A phenylalanine on a loop of the target sat where all three binding loops of the starting nanobody met, in a site that mixed aromatic side chains with glutamates and arginines. The target was a nuclear transport factor 2 family protein from Bacteroidota. Every structure and outcome here was computed, and none was confirmed by experiment.

Target: MNMYKTESEKIQEVIELYFTGLYKGKKELLEEAFHQKMQLFGDINGEPYYREVGDFLDGVAKRESPESLGEDFRMKILSLEILGNIAVTKLHVPMFEFNYFDYLLLHKINGKWTVVSKSFIHFEN

Starting nanobody: QLQLVESGGGLVQAGGSMRLSCAASRNIRLYFMGWHRQAPGKQRELVAKIVVRIIDYADSVKGRFTISRDNTKNTVYLQMNSLKVEDTAVYYCAAYSPVRFEEYWGQGTQVTVSS

In silico complex, binder last:
């Protein structure tokens, strides 16, 4: 039995919550995917970015969503690596005509995969 | 930090036209852009906004005002036609970062419409 494949499917379900939460602007879906202490770091045009999870969730819920702006859903998994109860995934997250790439770090806690960290960058096309 | 500088305001006769410009210090593609105005004794109100591909106008200016942008010049414009005395206000350029959840404002430019 390939245990990696089964855990991969569980992690992909968490990533789908993440993608759908961003695309539709639904903070409750993001809350399902995130650890309550998750932290977000990023680089926007060379400037550092940091947000606590609560501020990020509130911001996503308040702003116009990619779906409400008529954007196509184009988010995808580029890679996923699992090592026991931890995982890292690289994502392509184009939205608002921005070309974002994410690294998400996940932990399996009490039998549930949850995102504990996000680090992202924007690249101009 | 994003800086916004408005220009193009002044005195215009009712029925006339005027174009406002907003020069941005950074790539405006990273922001949702808009124009607001504040008449004396009134609250600041949205006039027009560009949010990705969606353009929206206050009902009071529909058909008369046009918002546009030139990404190569990092500039947003407000073309104001068929001006009315009630359009008299200070007009502000605004930007919103959807990633940082932060608003940025210019200093404003006075538009005065005389009868």
């Amino acid at each position: 039995m390939n245990m990696y494949k089964t855990e991969s499917e569980k992690i992909q379900e968490v990533i789908e919550l993440y993608f759908t939460g961003l695309y539709k602007g639904k903070k409750e879906l993001l809350e399902e995917a995130f650890h309550q202490k998750m932290q977000l770091f990023g680089d926007i045009n060379g400037e550092p970015y940091y947000r606590e999870v609560g501020d990020f969730l509130d911001g996503v819920a308040k702003r116009e969503s990619p779906e409400s702006l008529g954007e196509d859903f184009r988010m995808k998994i580029l890679s996923l690596e699992i090592l026991g109860n931890i995982a890292v995934t690289k994502l392509h997250v184009p939205m608002f005509e921005f070309n974002y790439f994410d690294y998400l770090l996940l932990h399996k806690i009490n039998g549930k995969w949850t995102v504990v960290s996000k680090s992202f960058i924007h690249f101009e096309n | 930090q994003l800086q916004l500088v408005e220009s193009g305001g002044g005195l215009v006769q009712a029925g006339g036209s005027m174009r406002l410009s907003c020069a941005a210090s950074r790539n405006i593609r990273l922001y949702f852009m808009g124009w607001h105005r504040q008449a004396p004794g009134k609250q600041r109100e949205l006039v027009a906004k560009i949010v990705v591909r969606i353009i929206d106008y206050a009902d009071s200016v529909k058909g008369r005002f046009t918002i546009s942008r030139d990404n190569t010049k990092n500039t947003v414009y407000l073309q104001m036609n068929s001006l009315k005395v009630e359009d008299t206000a200070v007009y502000y350029c605004a930007a919103y970062s959807p990633v940082r959840f932060e608003e940025y404002w210019g200093q404003g430019t006075q538009v005065t419409v005389s009868s």

Numbering runs sequentially along each chain, without an antibody scheme. All changes were made in the binder.

## Ile54Val + Val99Thr

Ile54, in CDR2, touched target Leu69, while Val99, in CDR3, nestled among target Ile44, Tyr49, Phe98, Tyr100 and Phe120. The variant was expected to be a stronger binder and became the current lead. Val54 kept its contact, and Thr99 added a hydrogen bond to target Tyr100. Threonine's valine-like shape with a hydroxyl probably suited this pocket, though either change could have helped.

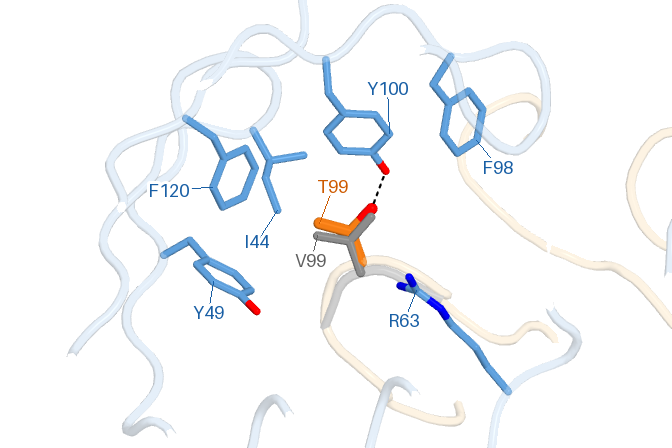
Val99Thr, with the old side chain gray, the new one orange, and target residues including Ile44, Tyr49 and Tyr100 blue. These views use one predicted model apiece and draw its polar contacts as dashes; the text goes by what most predictions agree on, which may be fewer bonds.

## Val52Lys + Tyr96Val + Arg100Gly

Val52 lay against target Phe96 and Glu97, and the binder's Tyr96 against target Arg63. Arg100 gripped the target through Ile44, Glu47, Pro48, Tyr49 and Arg51. A much weaker binder was expected. The nanobody could not be placed reliably, so its new contacts were unknown.

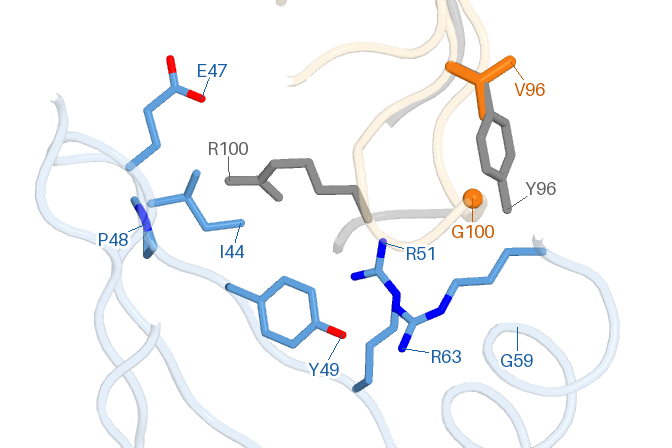
Arg100Gly + Tyr96Val, laid onto the earlier pose near target Glu47, Tyr49 and Arg63.

## Val51Met + Thr99Leu

Val51 touched target Glu64 and Leu69, and Thr99 was hydrogen-bonded to target Tyr100. This variant was expected to bind far more weakly than the current lead. No dependable pose emerged, so crowding by the larger side chains was only a possibility.

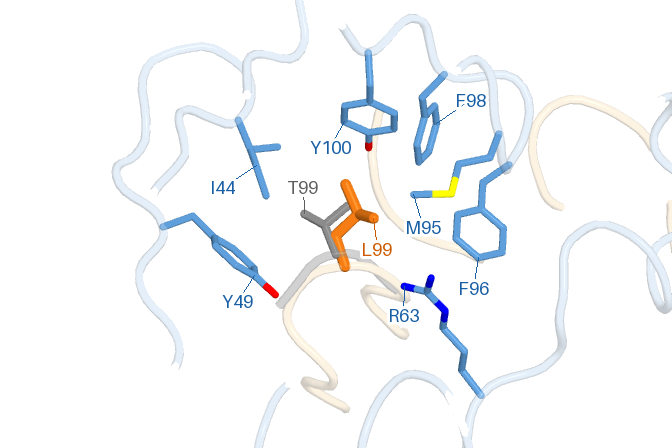
Thr99Leu among target Ile44, Tyr49, Phe98 and Tyr100.

## Arg53His + Pro98Gln + Phe101Lys

Arg53 formed a salt bridge with target Glu97, Pro98 met target Arg63 and Phe96, and Phe101 covered target Phe56, Gly59, Val60 and Arg63. The prediction was for a much weaker binder. Its placement was uncertain, but a charge on that largely nonpolar helical patch may have been one cost.

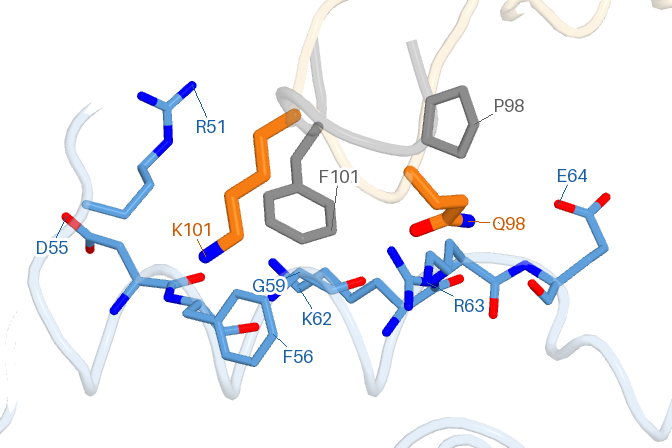
Phe101Lys + Pro98Gln, laid onto the earlier pose near target Phe56, Gly59 and Arg63.

## Phe32Tyr + Val54Lys

Phe32, in CDR1, rested on target Phe96, and Val54 on target Leu69. The pair was expected to weaken binding. Tyr32 only grazed the target, Lys54 found no stable partner, and the binder's Val52 lost target Phe96. Poorer nonpolar packing was the likely cause.

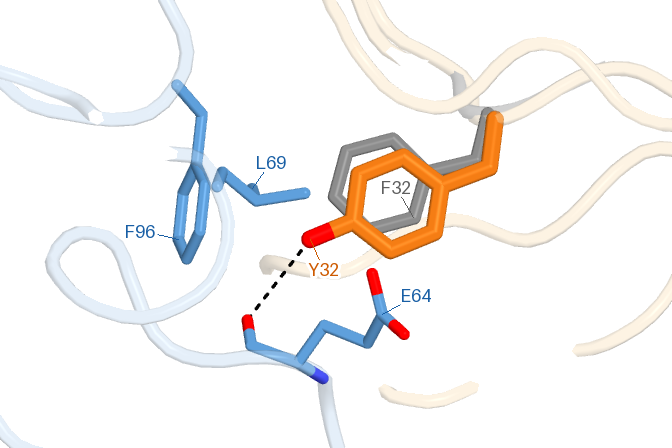
Phe32Tyr beside target Glu64, Leu69 and Phe96.

## Val51Ala + Arg100Leu

Val51 contacted target Glu64 and Leu69, while Arg100 lay across target Ile44 and Tyr49 and bonded to Glu47 and Pro48. The result was expected to be a weaker binder. Ala51 scarcely reached the target, and Leu100 kept only target Tyr49 and a backbone hydrogen bond to Arg51. Both shorter side chains apparently gave up useful reach.

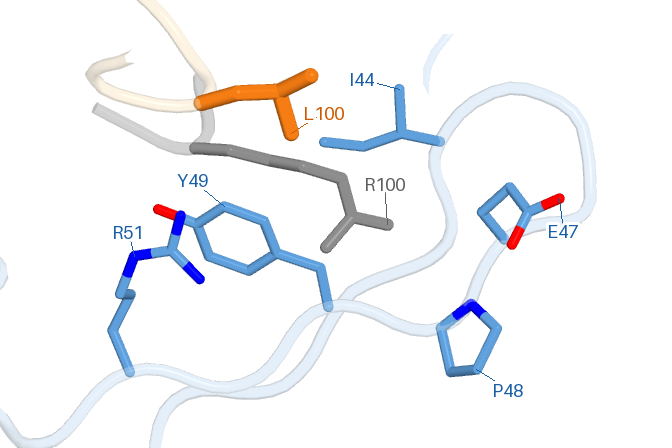
Arg100Leu near target Glu47, Pro48 and Tyr49.

## Phe32Trp + Ser97Asp

Phe32 leaned on target Phe96, whereas Ser97 had no lasting target contact. Expected to be a stronger binder, this variant became the current lead. Trp32 retained target Phe96 and extended to Arg63 and Glu64, suggesting that the larger ring filled the space better. Asp97 had no steady partner on the target, although an indirect contribution remained possible.

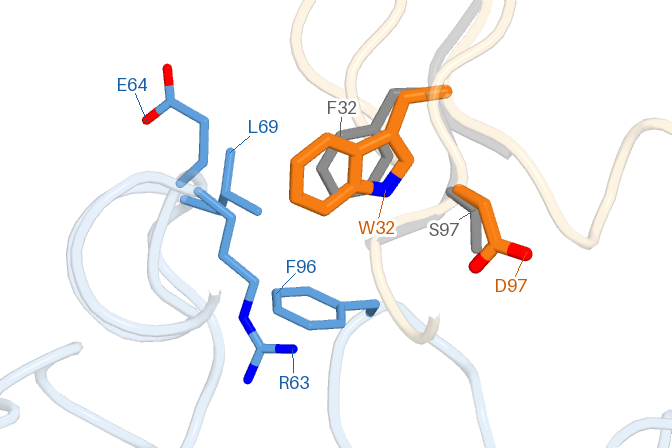
Phe32Trp + Ser97Asp with target Arg63, Glu64 and Phe96.

## Trp32Arg + Arg53Lys

Trp32 spanned target Arg63, Glu64 and Phe96, and Arg53 paired with target Glu97. Predicted binding fell sharply. Arg32 gained a salt bridge and a hydrogen bond with target Glu64, but Lys53 hardly met target Glu97. The new bonds seemingly could not repay the loss of the broad ring and the old charge pair.

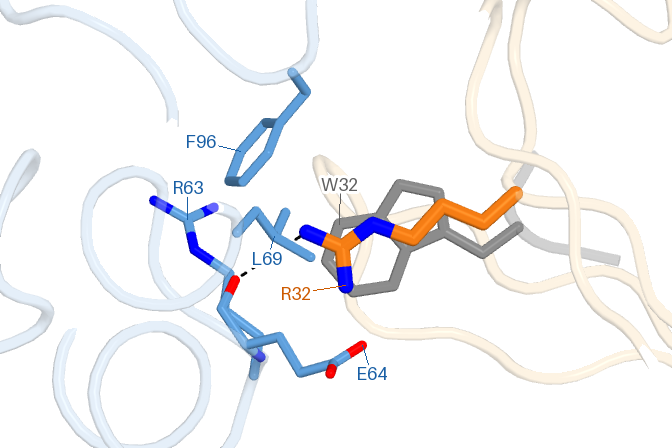
Trp32Arg beside target Arg63, Glu64 and Phe96.

## Arg53Asn + Arg100Asn

Arg53 held target Glu97, and Arg100 stretched past target Ile44 and Tyr49 to the backbone of Pro48. This variant was expected to be a weaker binder. Asn53 made a hydrogen bond in place of the salt bridge, Asn100 lost target Pro48, and the binder's Glu102 lost its salt bridge to target Arg51. The missing charge pairs probably mattered.

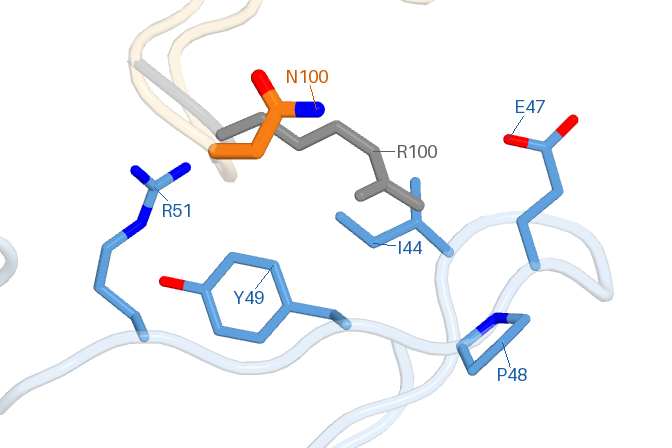
Arg100Asn near target Ile44, Pro48, Tyr49 and Arg51.

## Arg29Val + Leu30Ser + Arg53Phe

Arg29 brushed target Phe98, Leu30 touched target His122 and Glu124, and Arg53 paired with target Glu97. A far weaker binder was predicted. Ser30 shifted to target Phe98, Phe53 turned to target Glu71, and the binder's Asn27 lost its hydrogen bond to target Glu124. An uncharged ring was probably a poor match for the glutamates near binder position 53.

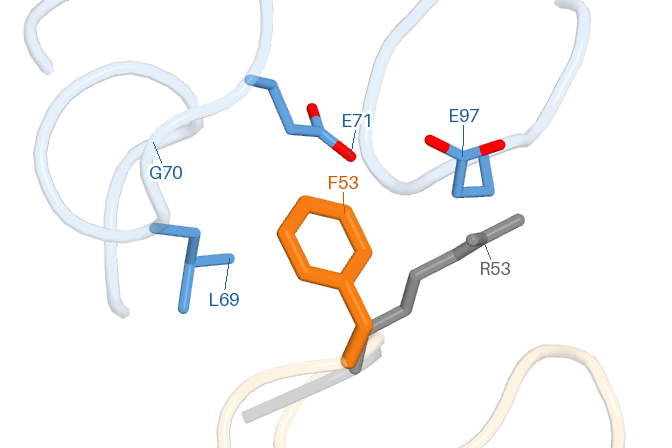
Arg53Phe with target Leu69, Glu71 and Glu97.

## Leu30Tyr + Asp56Thr + Glu103Asp

Leu30 sat against target His122 and Glu124, while neither Asp56 nor Glu103 consistently touched the target. The variant was expected to be a stronger binder, and all three changes entered the current lead. Tyr30 bridged target Ile44, Phe98 and His122, and the binder's Arg29 gained a salt bridge to target Glu124. Thr56 and Asp103 stayed off the interface, making tyrosine a plausible but unproven contributor.

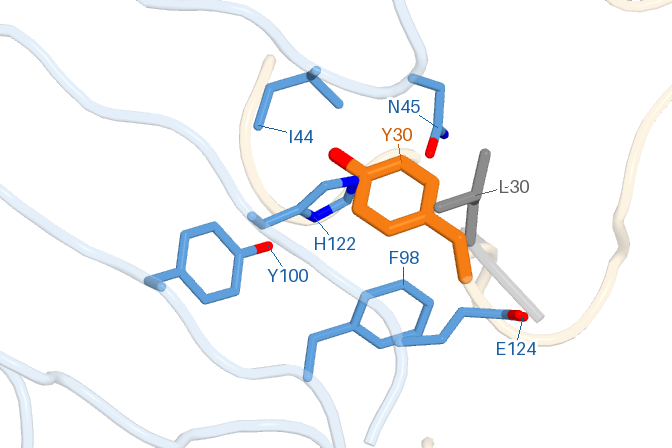
Leu30Tyr among target Ile44, Phe98, His122 and Glu124.

## Arg29Asn + Tyr30Leu + Val52His

Arg29 paired with target Glu124, Tyr30 covered target Ile44, Phe98 and His122, and Val52 met target Leu69, Phe96 and Glu97. Together the changes were expected to make a much weaker binder. His52 hydrogen-bonded to target Glu97 but left Phe96, and Asn29 and Leu30 made only glancing contacts. A loosened CDR1 likely outweighed the gain.

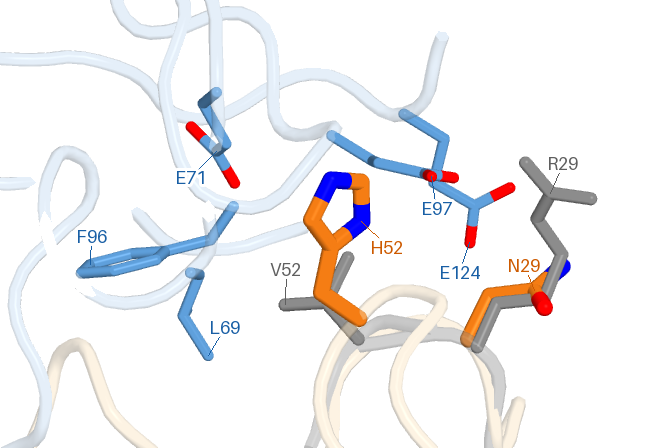
Val52His + Arg29Asn with target Phe96, Glu97 and Glu124.

## Arg53Tyr + Val54Thr

Arg53 was salt-bridged to target Glu97, and Val54 rested on target Leu69. Binding was expected to be far weaker. Tyr53 still touched the glutamate but offered no opposite charge, while Thr54 only skimmed the leucine. CDR2 thus appeared to lose both ionic and nonpolar support.

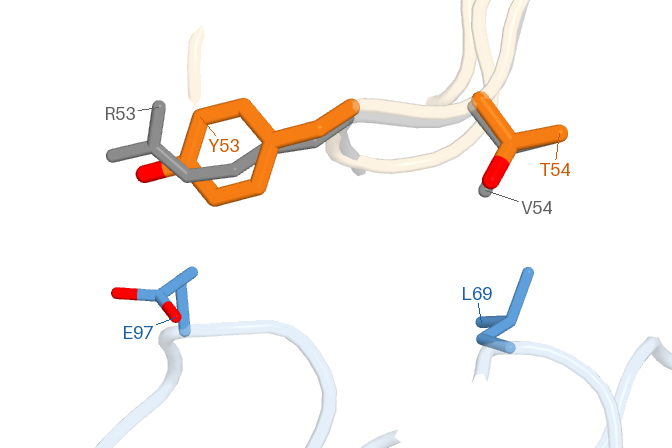
Arg53Tyr + Val54Thr beside target Leu69 and Glu97.

## Pro98Tyr + Arg100Tyr + Phe101Trp

Pro98 touched target Arg63 and Phe96, Arg100 followed the target strand around Tyr49, and Phe101 lay on the target helix around Gly59. This variant was expected to be a much weaker binder. Three bulky rings may have overcrowded CDR3, but the pose was too uncertain to tell.

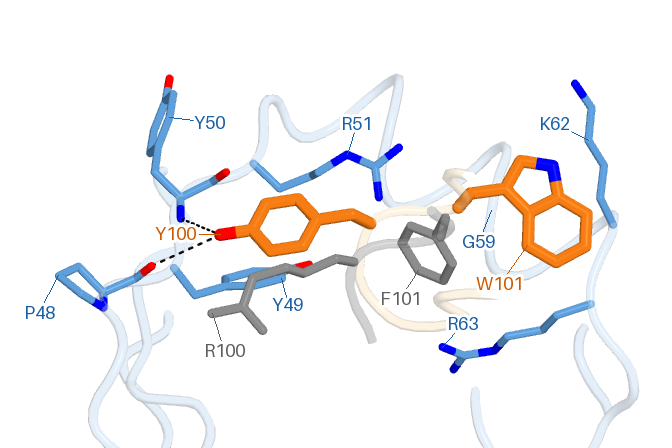
Phe101Trp + Arg100Tyr near target Tyr49, Arg51, Gly59 and Arg63.

## Arg29Asn + Arg100Leu

Arg29 formed a salt bridge with target Glu124, and Arg100 hydrogen-bonded to the target backbone at Glu47 and Pro48. A large drop in binding was predicted. Asn29 managed a neutral hydrogen bond to the glutamate, while Leu100 lost both backbone partners and target Ile44. Arginine's length and charged tip were probably missed.

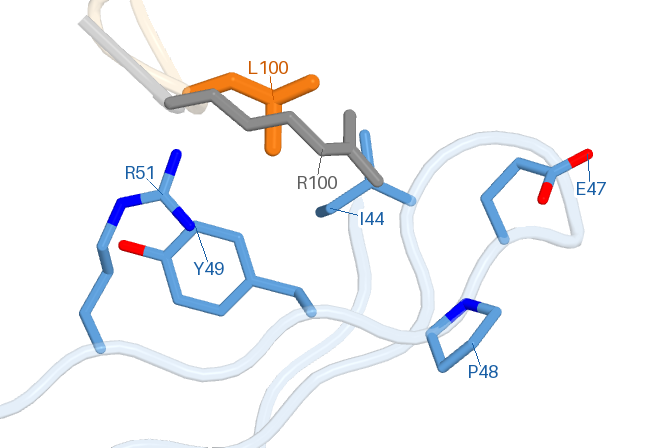
Arg100Leu with target Ile44, Glu47, Pro48 and Tyr49.

## Thr99Ile + Arg100Val + Glu102Lys

Thr99 bonded to target Tyr100, Arg100 to the backbone of target Glu47 and Pro48, and Glu102 to target Arg51. The variant was expected to be a weaker binder than the current lead. Ile99 still filled the pocket and Val100 still touched target Tyr49, but those polar links vanished, a likely reason for the decline. Lys102 found no steady partner.

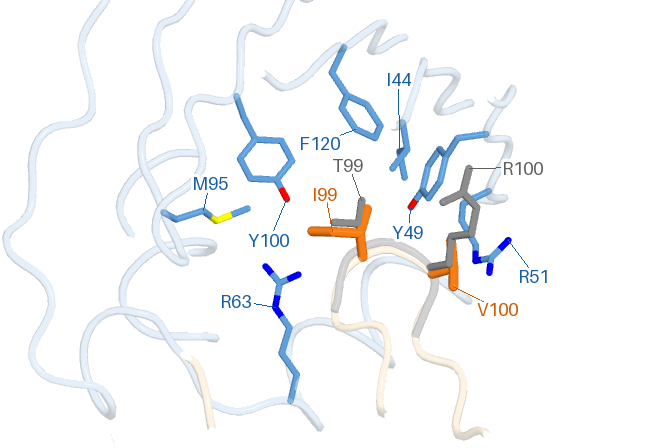
Thr99Ile + Arg100Val among target Ile44, Tyr49, Arg51 and Tyr100.

## Arg53Lys + Tyr96Phe

Arg53 paired with target Glu97, and the binder's Tyr96 leaned on target Arg63. Weaker binding was expected. Lys53 kept the salt bridge and the new phenylalanine kept the packing, so their own contacts did not explain the result, although some contacts elsewhere shifted.

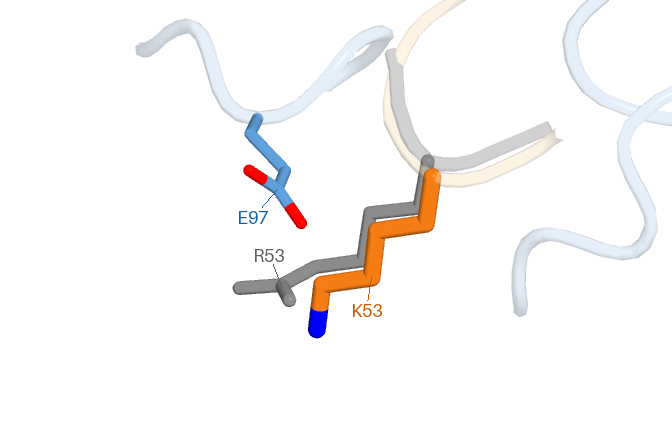
Arg53Lys beside target Glu97.

## Tyr30Asn + Trp32His

Tyr30 lay across target Ile44, Phe98 and His122, and Trp32 across target Arg63, Glu64 and Phe96. The pair was expected to give a much weaker binder. Asn30 made only faint contacts, His32 held just target Phe96, and the binder's Arg29 lost its salt bridge. The smaller side chains probably covered too little surface.

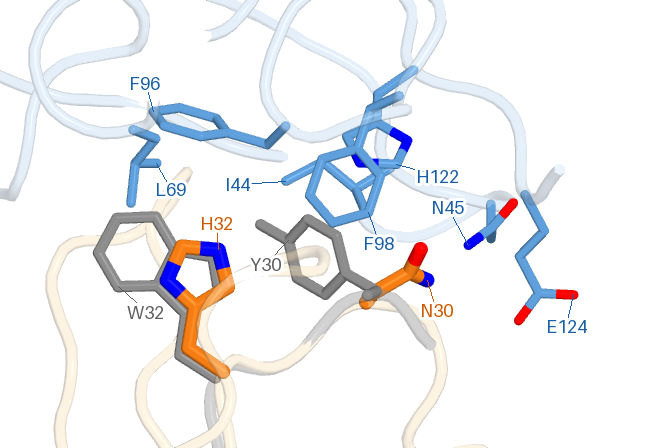
Tyr30Asn + Trp32His with target Ile44, Phe96, Phe98 and His122.

## The final design

The best design came from the Leu30Tyr + Asp56Thr + Glu103Asp variant, which also carried Ile54Val + Val99Thr and Phe32Trp + Ser97Asp. It was expected to be a much stronger binder than the starting nanobody, and its interface was predicted with confidence.

Final nanobody: QLQLVESGGGLVQAGGSMRLSCAASRNIRYYWMGWHRQAPGKQRELVAKIVVRVITYADSVKGRFTISRDNTKNTVYLQMNSLKVEDTAVYYCAAYDPTRFEDYWGQGTQVTVSS

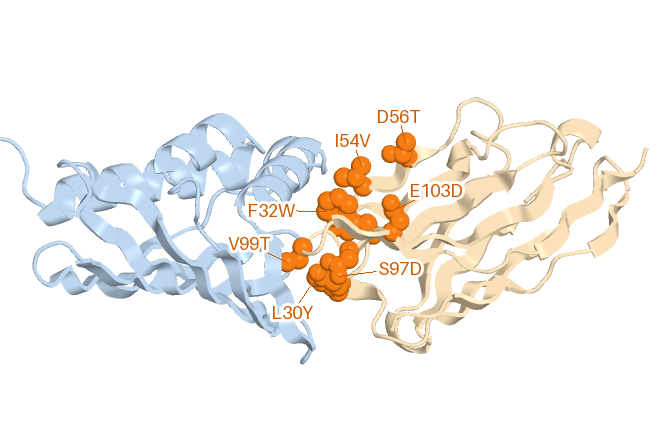
The final complex, with the target pale blue, the binder pale orange, and side chains that differ from the start as orange spheres.

## What the target wanted

Because changes always came in groups, preferences at single positions remained inferences. In CDR1, the predictions favored broad aromatics: tyrosine at 30 over target Ile44, Phe98 and His122, and tryptophan at 32 against target Arg63, Glu64 and Phe96. An arginine at binder position 29 complemented target Glu124.

In CDR2, they favored valines at 51, 52 and 54 around target Leu69, with arginine at 53 facing target Glu97. Every variant that replaced this arginine, even with lysine, was expected to bind more weakly.

In CDR3, they favored proline at 98, a compact threonine at 99 bonding to target Tyr100, and arginine at 100 reaching the target's strand backbone. The binder's Phe101 covered the target helix, and its Glu102 paired with target Arg51.

The predictions argued against shrinking the CDR1 rings, putting polar side chains against target Leu69, adding bulk in the middle of CDR3, or giving up the binder's Arg53 or Arg100.